The target is a DUF4325 domain-containing protein from Eubacteriales: MMDNSIVLEFDKSIPNLAGYEYGVSIYEEQIKGKLDISKNFEIEFPDYIEMIASSFVQGLFSDIVNQIGLANTESRLTIKAATLDIAESIKRKL

The starting binder is a nanobody: EVQLVESGGGLVQAGGSLRLSCAASGFTLSLRVVYWYRQAPGKEREWVAAIEPDGETDYADSVKGRFTISRDNSKNTVYLQMNSLKPEDTAVYYCNVPQLARPVKITYYWGQGTQVTVSS

Co-folded model of the target and the binder:
């Protein structure tokens, strides 16, 4: 059983993730209330997701950052994605 | 009707420059993330650059320092300035705009593409 981790789901046909409001909606639908952000937590992007815009990342994490601050979000969050480069790119866009 | 039209492609020698344009009609680019993608023959489409509504930009590693994406909101147009071109930049270049609609749904608009050929 994976503890304190979410695997995000999207339509596999999409070429990229973009839009602040879309990020917020994915957070509300798939993350909100499902992670203990007082501890280390993990969010996994499926391997078919290769391109993520800054606006999407800002929207996706906006509520977490408002609750625990950027520094705590960065220190507690692990991103998994198709490659390490993609995961690092996402984390840099916080 | 929403349309994206790329232009500015052509044949250029290695080391040369080209400026691509992506002009939109039927909607406003200033409120949208705009992407450039490219696809070489026999290869998968790859991302090249992005510009956010606030002007923040991002680039694929293969083009960083050589390509610059920019936006002219008065012309509803996004540009890709391509410098120090290499034969491996040869591809059809496409602009792409994701659009969020209600209920939460993403529609992706693509232009027809413009060919860039870099000779050695």
């Amino acid at each position: 059983m994976m503890d304190n981790s979410i695997v995000l789901e999207f339509d596999k046909s999409i070429p990229n993730l973009a839009g602040y409001e879309y990020g917020v909606s994915i957070y509300e639908e798939q993350i909100k209330g499902k992670l203990d952000i007082s501890k280390n937590f993990e969010i996994e992007f499926p391997d078919y997701i290769e391109m993520i815009a800054s606006s999407f990342v800002q929207g996706l994490f906006s509520d977490i950052v408002n609750q625990i601050g950027l520094a705590n979000t960065e220190s507690r969050l692990t991103i998994k994605a198709a490659t390490l480069d993609i995961a690092e790119s996402i984390k840099r866009k916080l | 009707e929403v349309q994206l039209v790329e232009s500015g492609g052509g044949l250029v020698q290695a080391g040369g420059s080209l400026r691509l344009s992506c002009a939109a009609s039927g909607f406003t680019l200033s409120l949208r993330v705009v992407y450039w993608y490219r696809q070489a023959p026999g290869k998968e489409r790859e991302w090249v650059a992005a510009i956010e509504p606030d002007g923040e930009t991002d680039y694929a590693d293969s083009v960083k320092g050589r390509f610059t994406i920019s936006r002219d909101n008065s012309k509803n147009t996004v540009y890709l300035q391509m410098n120090s071109l290499k034969p491996e930049d040869t591809a059809v270049y496409y602009c792409n705009v994701p659009q969020l609609a209600r209920p939460v749904k993403i529609t992706y608009y693509w232009g027809q593409g413009t060919q860039v050929t870099v000779s050695s």

The site centres on a target loop, Ile14 to Ala18, flanked by a helix bearing Tyr22 and a stretch from Met51 to Ser55. Numbering is sequential along each chain, with no antibody scheme, and residues are the binder's unless assigned to the target. Every structure and outcome here is computed, and none has been confirmed by experiment. Each candidate is compared with the parent sequence, the best design so far.

## Candidate 1

Does Y35I + P98V + I106F lose predicted affinity? Yes, a great deal. In the parent sequence, Tyr35 lies against target Asn16, Ala18 and Met51 and hydrogen-bonds to the backbone of target Leu17, while Pro98 meets target Ala18 and Ile106 meets target Tyr22. The candidate cannot be placed reliably, and no single change can be blamed.

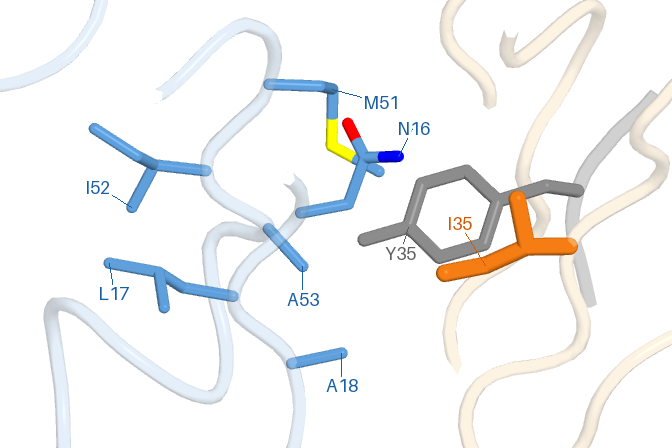
Y35I beside target Asn16, Ala18 and Met51, with the old side chain gray, the new one orange and target residues blue. Dashes in these pictures mark polar contacts in a single prediction; the discussion ignores those that don't recur across predictions.

## Candidate 2

Is Y35D + E52R + Y108K predicted to bind better, worse or the same? Far worse. Glu52 hydrogen-bonds to the backbone of target Ser54 and Ser55, a role arginine is unlikely to reproduce. Charges also replace the rings of Tyr35 and Tyr108, plausibly sacrificing their packing.

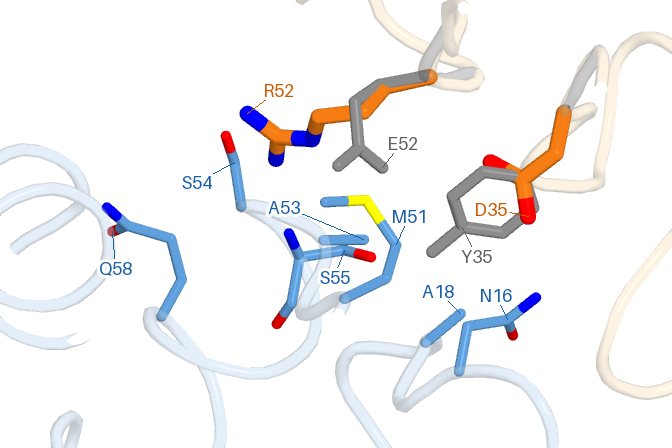
E52R + Y35D, overlaid on the parent's pose, near target Asn16, Met51, Ser54 and Ser55.

## Candidate 3

Is V104L + Y108A expected to bind more tightly? No, less tightly. Tyr108 covers target Ile14, Pro15 and Asn16, a surface alanine is probably too small to span. Val104 touches target Tyr22 and Ser25, but without a dependable pose, leucine's effect there is unknown.

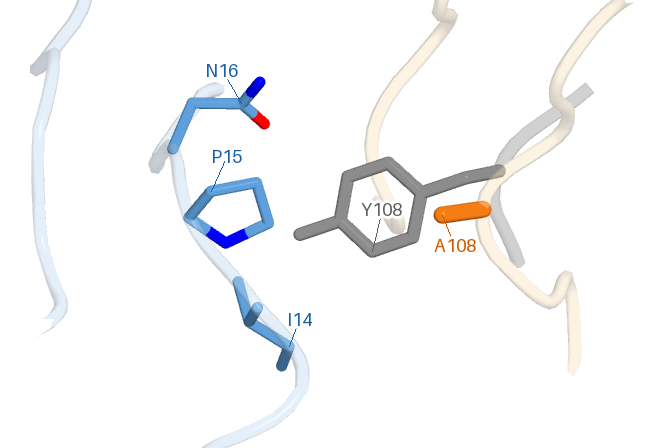
Y108A beside target Ile14, Pro15 and Asn16.

## Candidate 4

Does D58E + V104G + Y108D help predicted binding, hurt it or leave it alone? It hurts badly. Glutamate keeps the charge with which Asp58 pairs with target Lys93, so suspicion falls more on the nonpolar surface removed at 104 and 108.

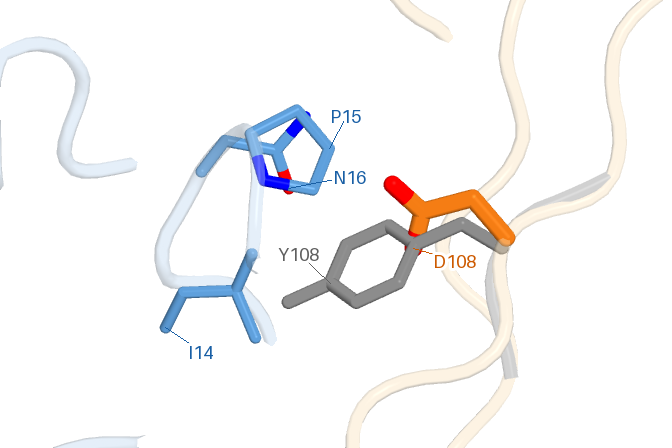
Y108D, overlaid on the parent's pose, near target Ile14, Pro15 and Asn16.

## Candidate 5

How does V104P + I106L + Y108K compare in modelled binding? It is much weaker. Val104 and Ile106 both lean on target Tyr22, and lysine lacks the flat face Tyr108 offers target Pro15. The binder's CDR3 loop may lose support at both places.

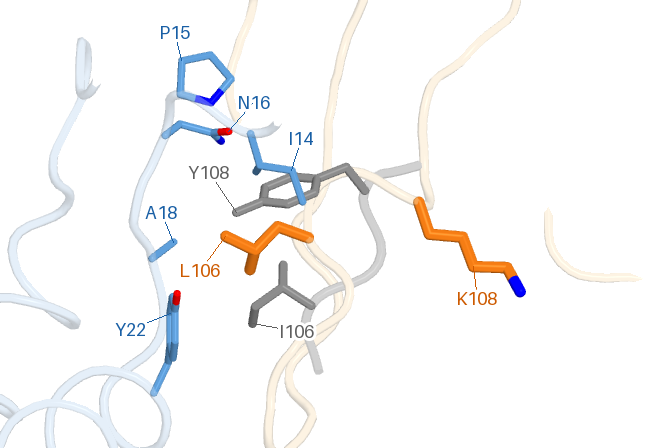
Y108K + I106L beside target Pro15, Asn16 and Tyr22.

## Candidate 6

Does V33T + Y108N give up computed affinity? Yes, heavily. Threonine resembles in shape the valine that touches target Ala18 and Ala53, whereas asparagine is much smaller than tyrosine. The missing ring is the likelier cause, though no trustworthy pose confirms it.

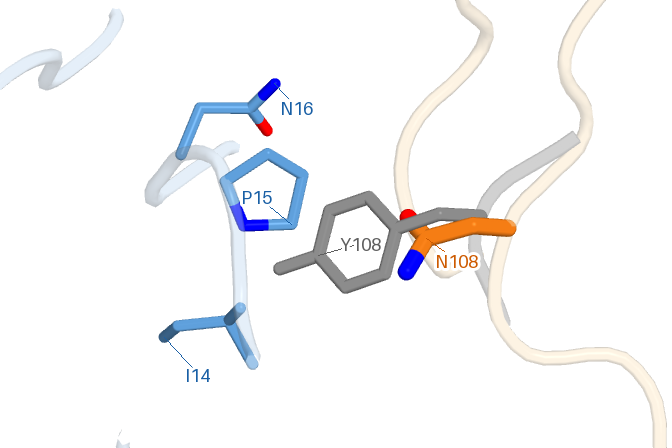
Y108N, superimposed on the parent's pose, with target Ile14, Pro15 and Asn16.

## Candidate 7

Is predicted binding better, worse or unchanged with V104L + Y108F? Much worse. Both changes are conservative: leucine adds a carbon, and phenylalanine drops a hydroxyl. Tyr108 hydrogen-bonds to the backbone of target Asn16, so a ring alone may be insufficient, although Leu104 could also be responsible.

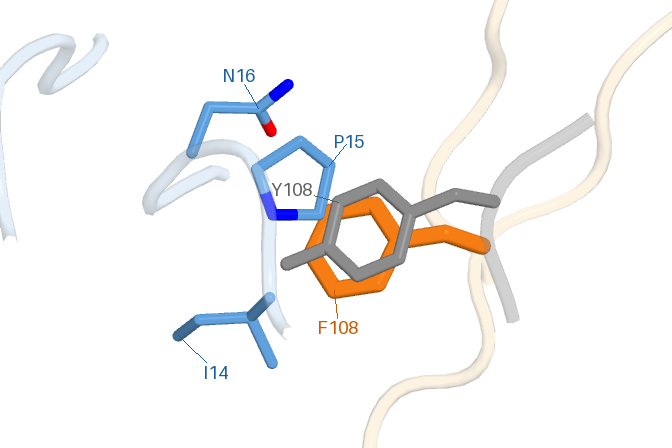
Y108F beside target Ile14, Pro15 and Asn16.

## Candidate 8

Does I106Y + Y108H tighten modelled binding? No, it loosens it greatly. Histidine's smaller ring may not match Tyr108's reach along the target loop, and tyrosine at 106 may crowd target Tyr22. The complex is too uncertain to tell.

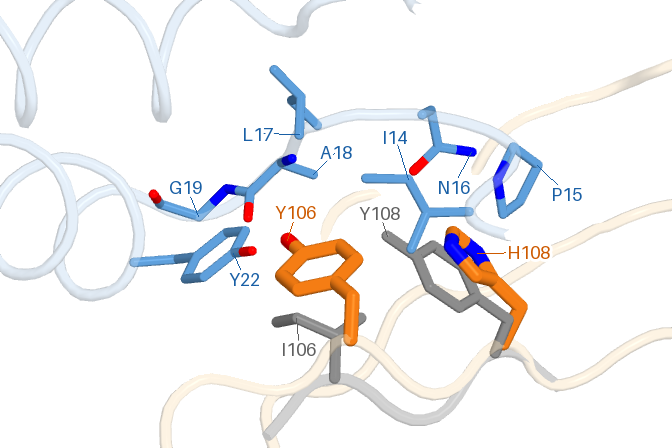
Y108H + I106Y, overlaid on the parent's pose, near target Pro15, Asn16 and Tyr22.

## Candidate 9

Is Y35Q + D58W helpful, harmful or neutral for predicted affinity? Very harmful. Tryptophan cannot keep Asp58's salt bridge to target Lys93, and glutamine puts a flexible polar chain where Tyr35 meets target Ala18 and Met51. Either could matter.

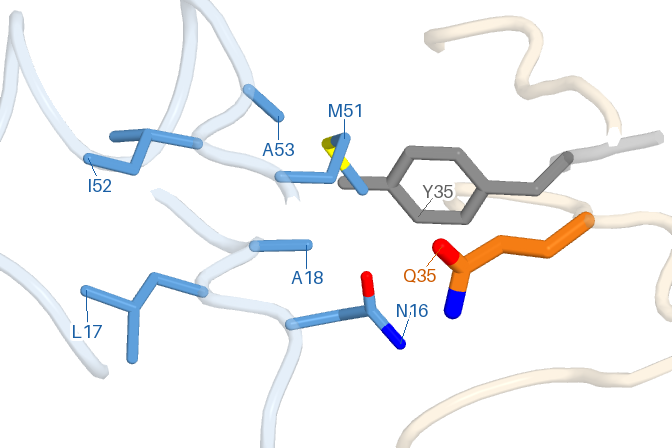
Y35Q beside target Asn16, Leu17, Ala18 and Met51.

## Candidate 10

How is V33T + P98A expected to bind, relative to the parent sequence? More weakly. Thr33 keeps valine's contact with target Ala18 but not with target Ala53. Ala98 gives up proline's hold on target Ala18, and Tyr108 stops packing against target Asn16. Thinner coverage of the loop probably explains the decline.

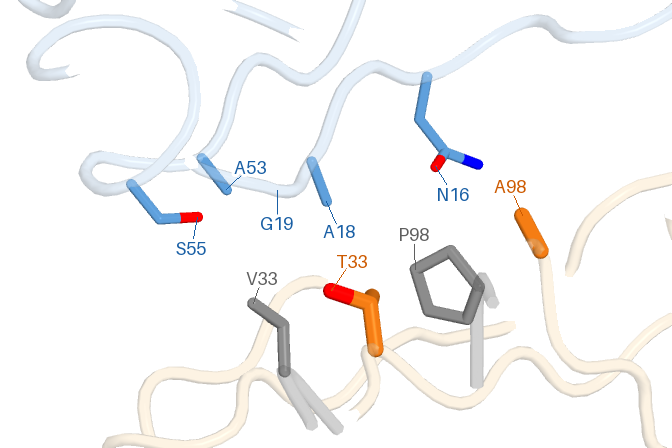
V33T + P98A beside target Asn16, Ala18 and Ala53.

## Candidate 11

Does E56I + Y108A cost predicted affinity? Yes, a large amount. Glu56 only grazes target Ser54, so stripping Tyr108's ring from the target loop seems the greater loss, though the candidate has no reliable placement to inspect.

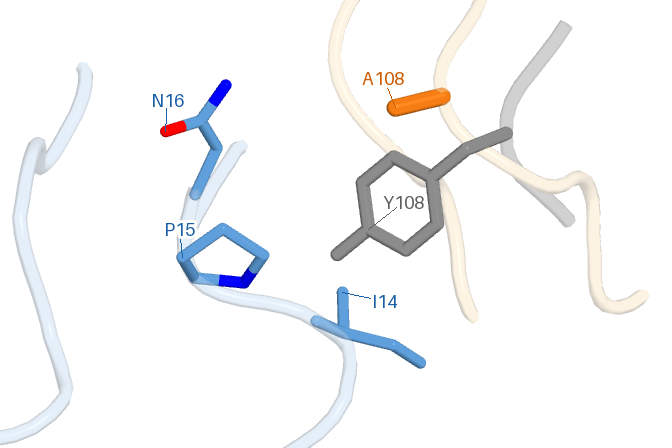
Y108A with target Ile14, Pro15 and Asn16.

## Candidate 12

Is computed binding better, worse or the same for V33H + E52R + Y108V? Far worse. Histidine adds bulk where Val33 meets target Ala18 and Ala53, arginine reverses the charge facing target Ser54 and Ser55, and valine removes the ring at 108. Any of these could unseat the binder.

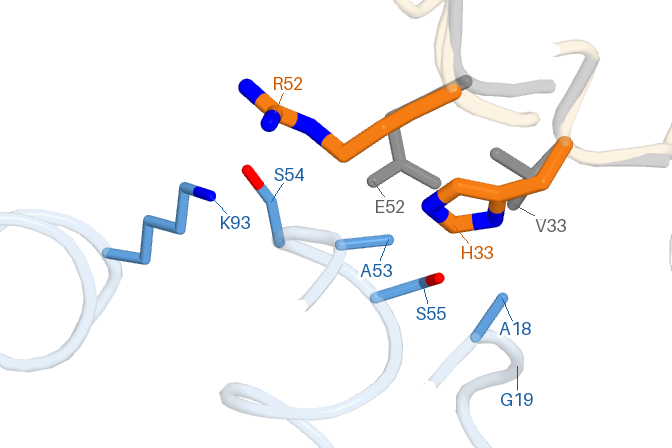
E52R + V33H, superimposed on the parent's pose, near target Ala18, Ala53, Ser54 and Ser55.

## Candidate 13

Is V33T + P98Q + I106P predicted to bind more tightly? Yes, more tightly. Gln98 rests on target Ala18, as proline does, and adds a hydrogen bond to its backbone. Pro106 takes over isoleucine's contact with target Tyr22. Some packing disappears: position 33 with target Ala53, Tyr35 with target Ala18, and Leu100 with target Glu21.

An amide suits exposed loop backbone, so the new bond plausibly outweighs these losses, although no change is isolated. All three enter the parent sequence.

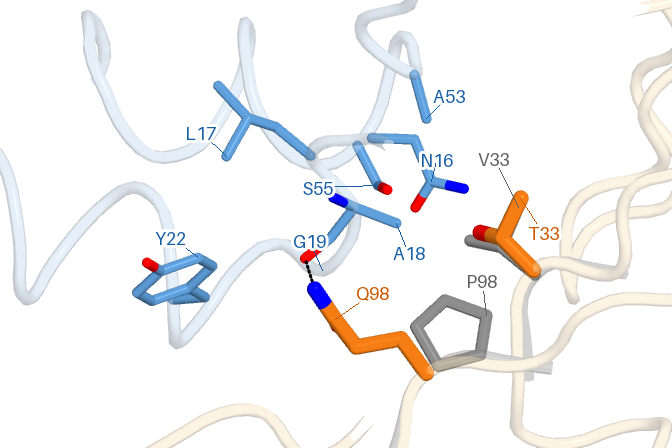
P98Q + V33T beside target Asn16, Ala18 and Ala53.

## Candidate 14

Does T33E + E52Y help, hurt or make no difference to modelled affinity? It hurts severely. Tyrosine removes the carboxylate with which Glu52 engages target Ser54 and Ser55, while glutamate brings length and charge where Thr33 touches target Ala18. Both may fit poorly.

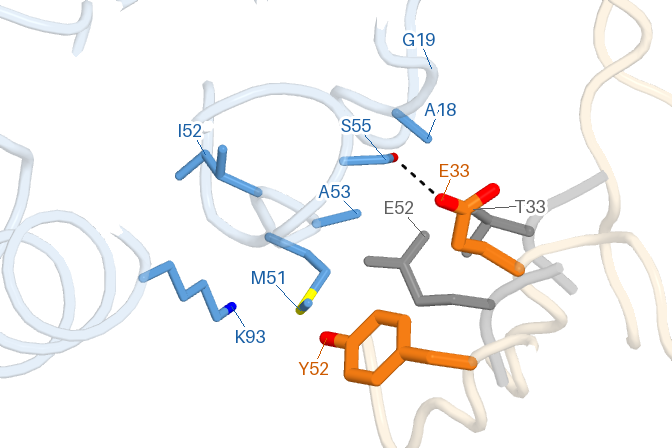
E52Y + T33E beside target Ala18, Ala53 and Ser55.

## Candidate 15

How does T33V + P106I + Y108F fare in predicted binding? It binds far more weakly. Two changes restore the starting residues facing target Ala18 and Tyr22, and the third removes Tyr108's hydroxyl. That hydroxyl is again a suspect, and keeping Gln98 is not enough to compensate for this combination.

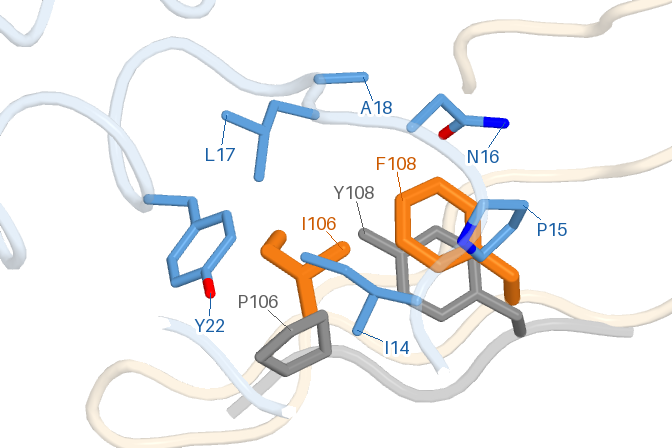
Y108F + P106I, overlaid on the parent's pose, near target Pro15, Asn16 and Tyr22.

## Candidate 16

Does Y35I + L100Q lose predicted affinity? No, it gains a great deal. Ile35 keeps tyrosine's contacts with target Asn16 and Met51. Gln100 merely brushes target Glu21, whereas Leu100 lies on target Tyr22, and Val104 leaves target Tyr22 and Ser25. Elsewhere, Thr33 gains a hydrogen bond to target Ser55, while Glu52 gains one to target Ser54 and settles against target Ser55.

A smaller nonpolar residue at 35 may let the binder sit closer to these serines. Yet Y35I also appears in the much weaker first candidate, so context seems to matter and the credit belongs to the pair. Both join the parent sequence.

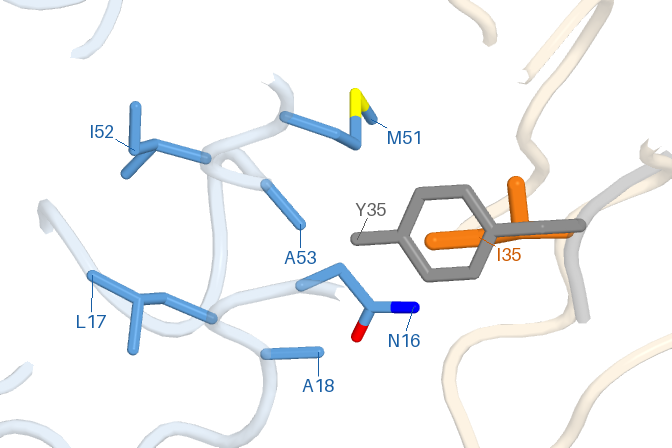
Y35I with target Asn16, Ala18 and Met51.

## Candidate 17

Is I35A + K105R + P106K expected to bind better, worse or equally well? Much worse. Arginine could in principle preserve Lys105's salt bridge with target Asp11. Likelier problems are shrinking Ile35 beside target Met51 and replacing rigid Pro106 with a flexible, charged chain at target Tyr22, but no credible pose settles it.

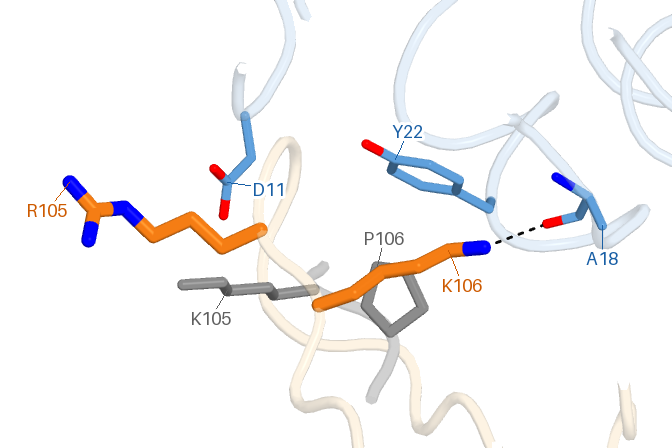
P106K + K105R beside target Asp11, Ala18 and Tyr22.

## Candidate 18

Does I35G + N96L strengthen computed binding? No, it weakens it greatly. Gly35 loses isoleucine's contacts with target Asn16 and Met51. Leu96 touches target Pro15 but forfeits asparagine's hydrogen bond to target Asn16. Thr33's bond to target Ser55 also goes, as does packing by Glu52 on that serine and by Tyr108 on target Asn16, suggesting that the disturbance spreads.

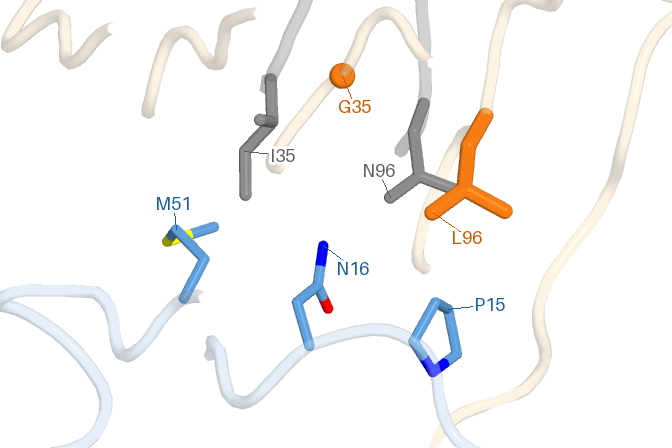
N96L + I35G beside target Pro15, Asn16 and Met51.

## Candidate 19

Is E56I + Y108Q helpful, harmful or neutral for predicted binding? Harmful. Glu56 now hydrogen-bonds to target Ser54, which isoleucine only skims. Gln108 still meets target Pro15 but loses tyrosine's contacts with target Ile14 and Asn16, including the backbone bond, and Gln98 stops packing against target Ala18. Both changes probably contribute.

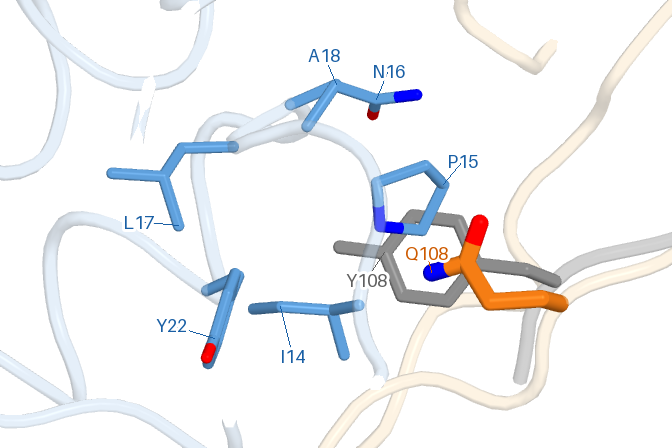
Y108Q beside target Ile14, Pro15 and Asn16.

## The design and its target

The best design overall is candidate 16, which carries V33T + Y35I + P98Q + L100Q + I106P and is predicted to bind far better than the start: EVQLVESGGGLVQAGGSLRLSCAASGFTLSLRTVIWYRQAPGKEREWVAAIEPDGETDYADSVKGRFTISRDNSKNTVYLQMNSLKPEDTAVYYCNVQQQARPVKPTYYWGQGTQVTVSS

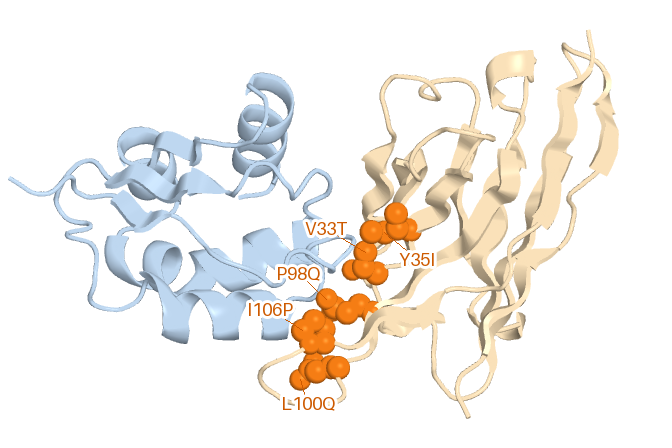
The final complex, with the target pale blue, the binder pale orange and side chains that differ from the start as orange spheres.

The predictions favor a binder that both covers the target's Ile14 to Ala18 loop and hydrogen-bonds to it. Tyr108 does both, and every candidate replacing it fares worse, though always alongside other changes. Tyr37 and Asn96 bond to target Asn16, Gln98 reaches the backbone of target Ala18, and Trp110 rests on target Pro15. Nonpolar Ile35 and Trp47 cover target Met51. Positions 37, 47 and 110 are never varied, so their importance is inferred from contacts alone.

At target Ser54 and Ser55, the predictions favor polar partners: small Thr33 and acidic Glu52 and Glu56. Asp58 and Lys105 complement target Lys93 and Asp11. Compact Pro106 holds target Tyr22, while packing from positions 100 and 104 appears dispensable in the final design.

The combinations they disfavor replace Tyr108, even with phenylalanine, put arginine or tyrosine at 52, enlarge position 33, or make position 35 tiny or strongly polar.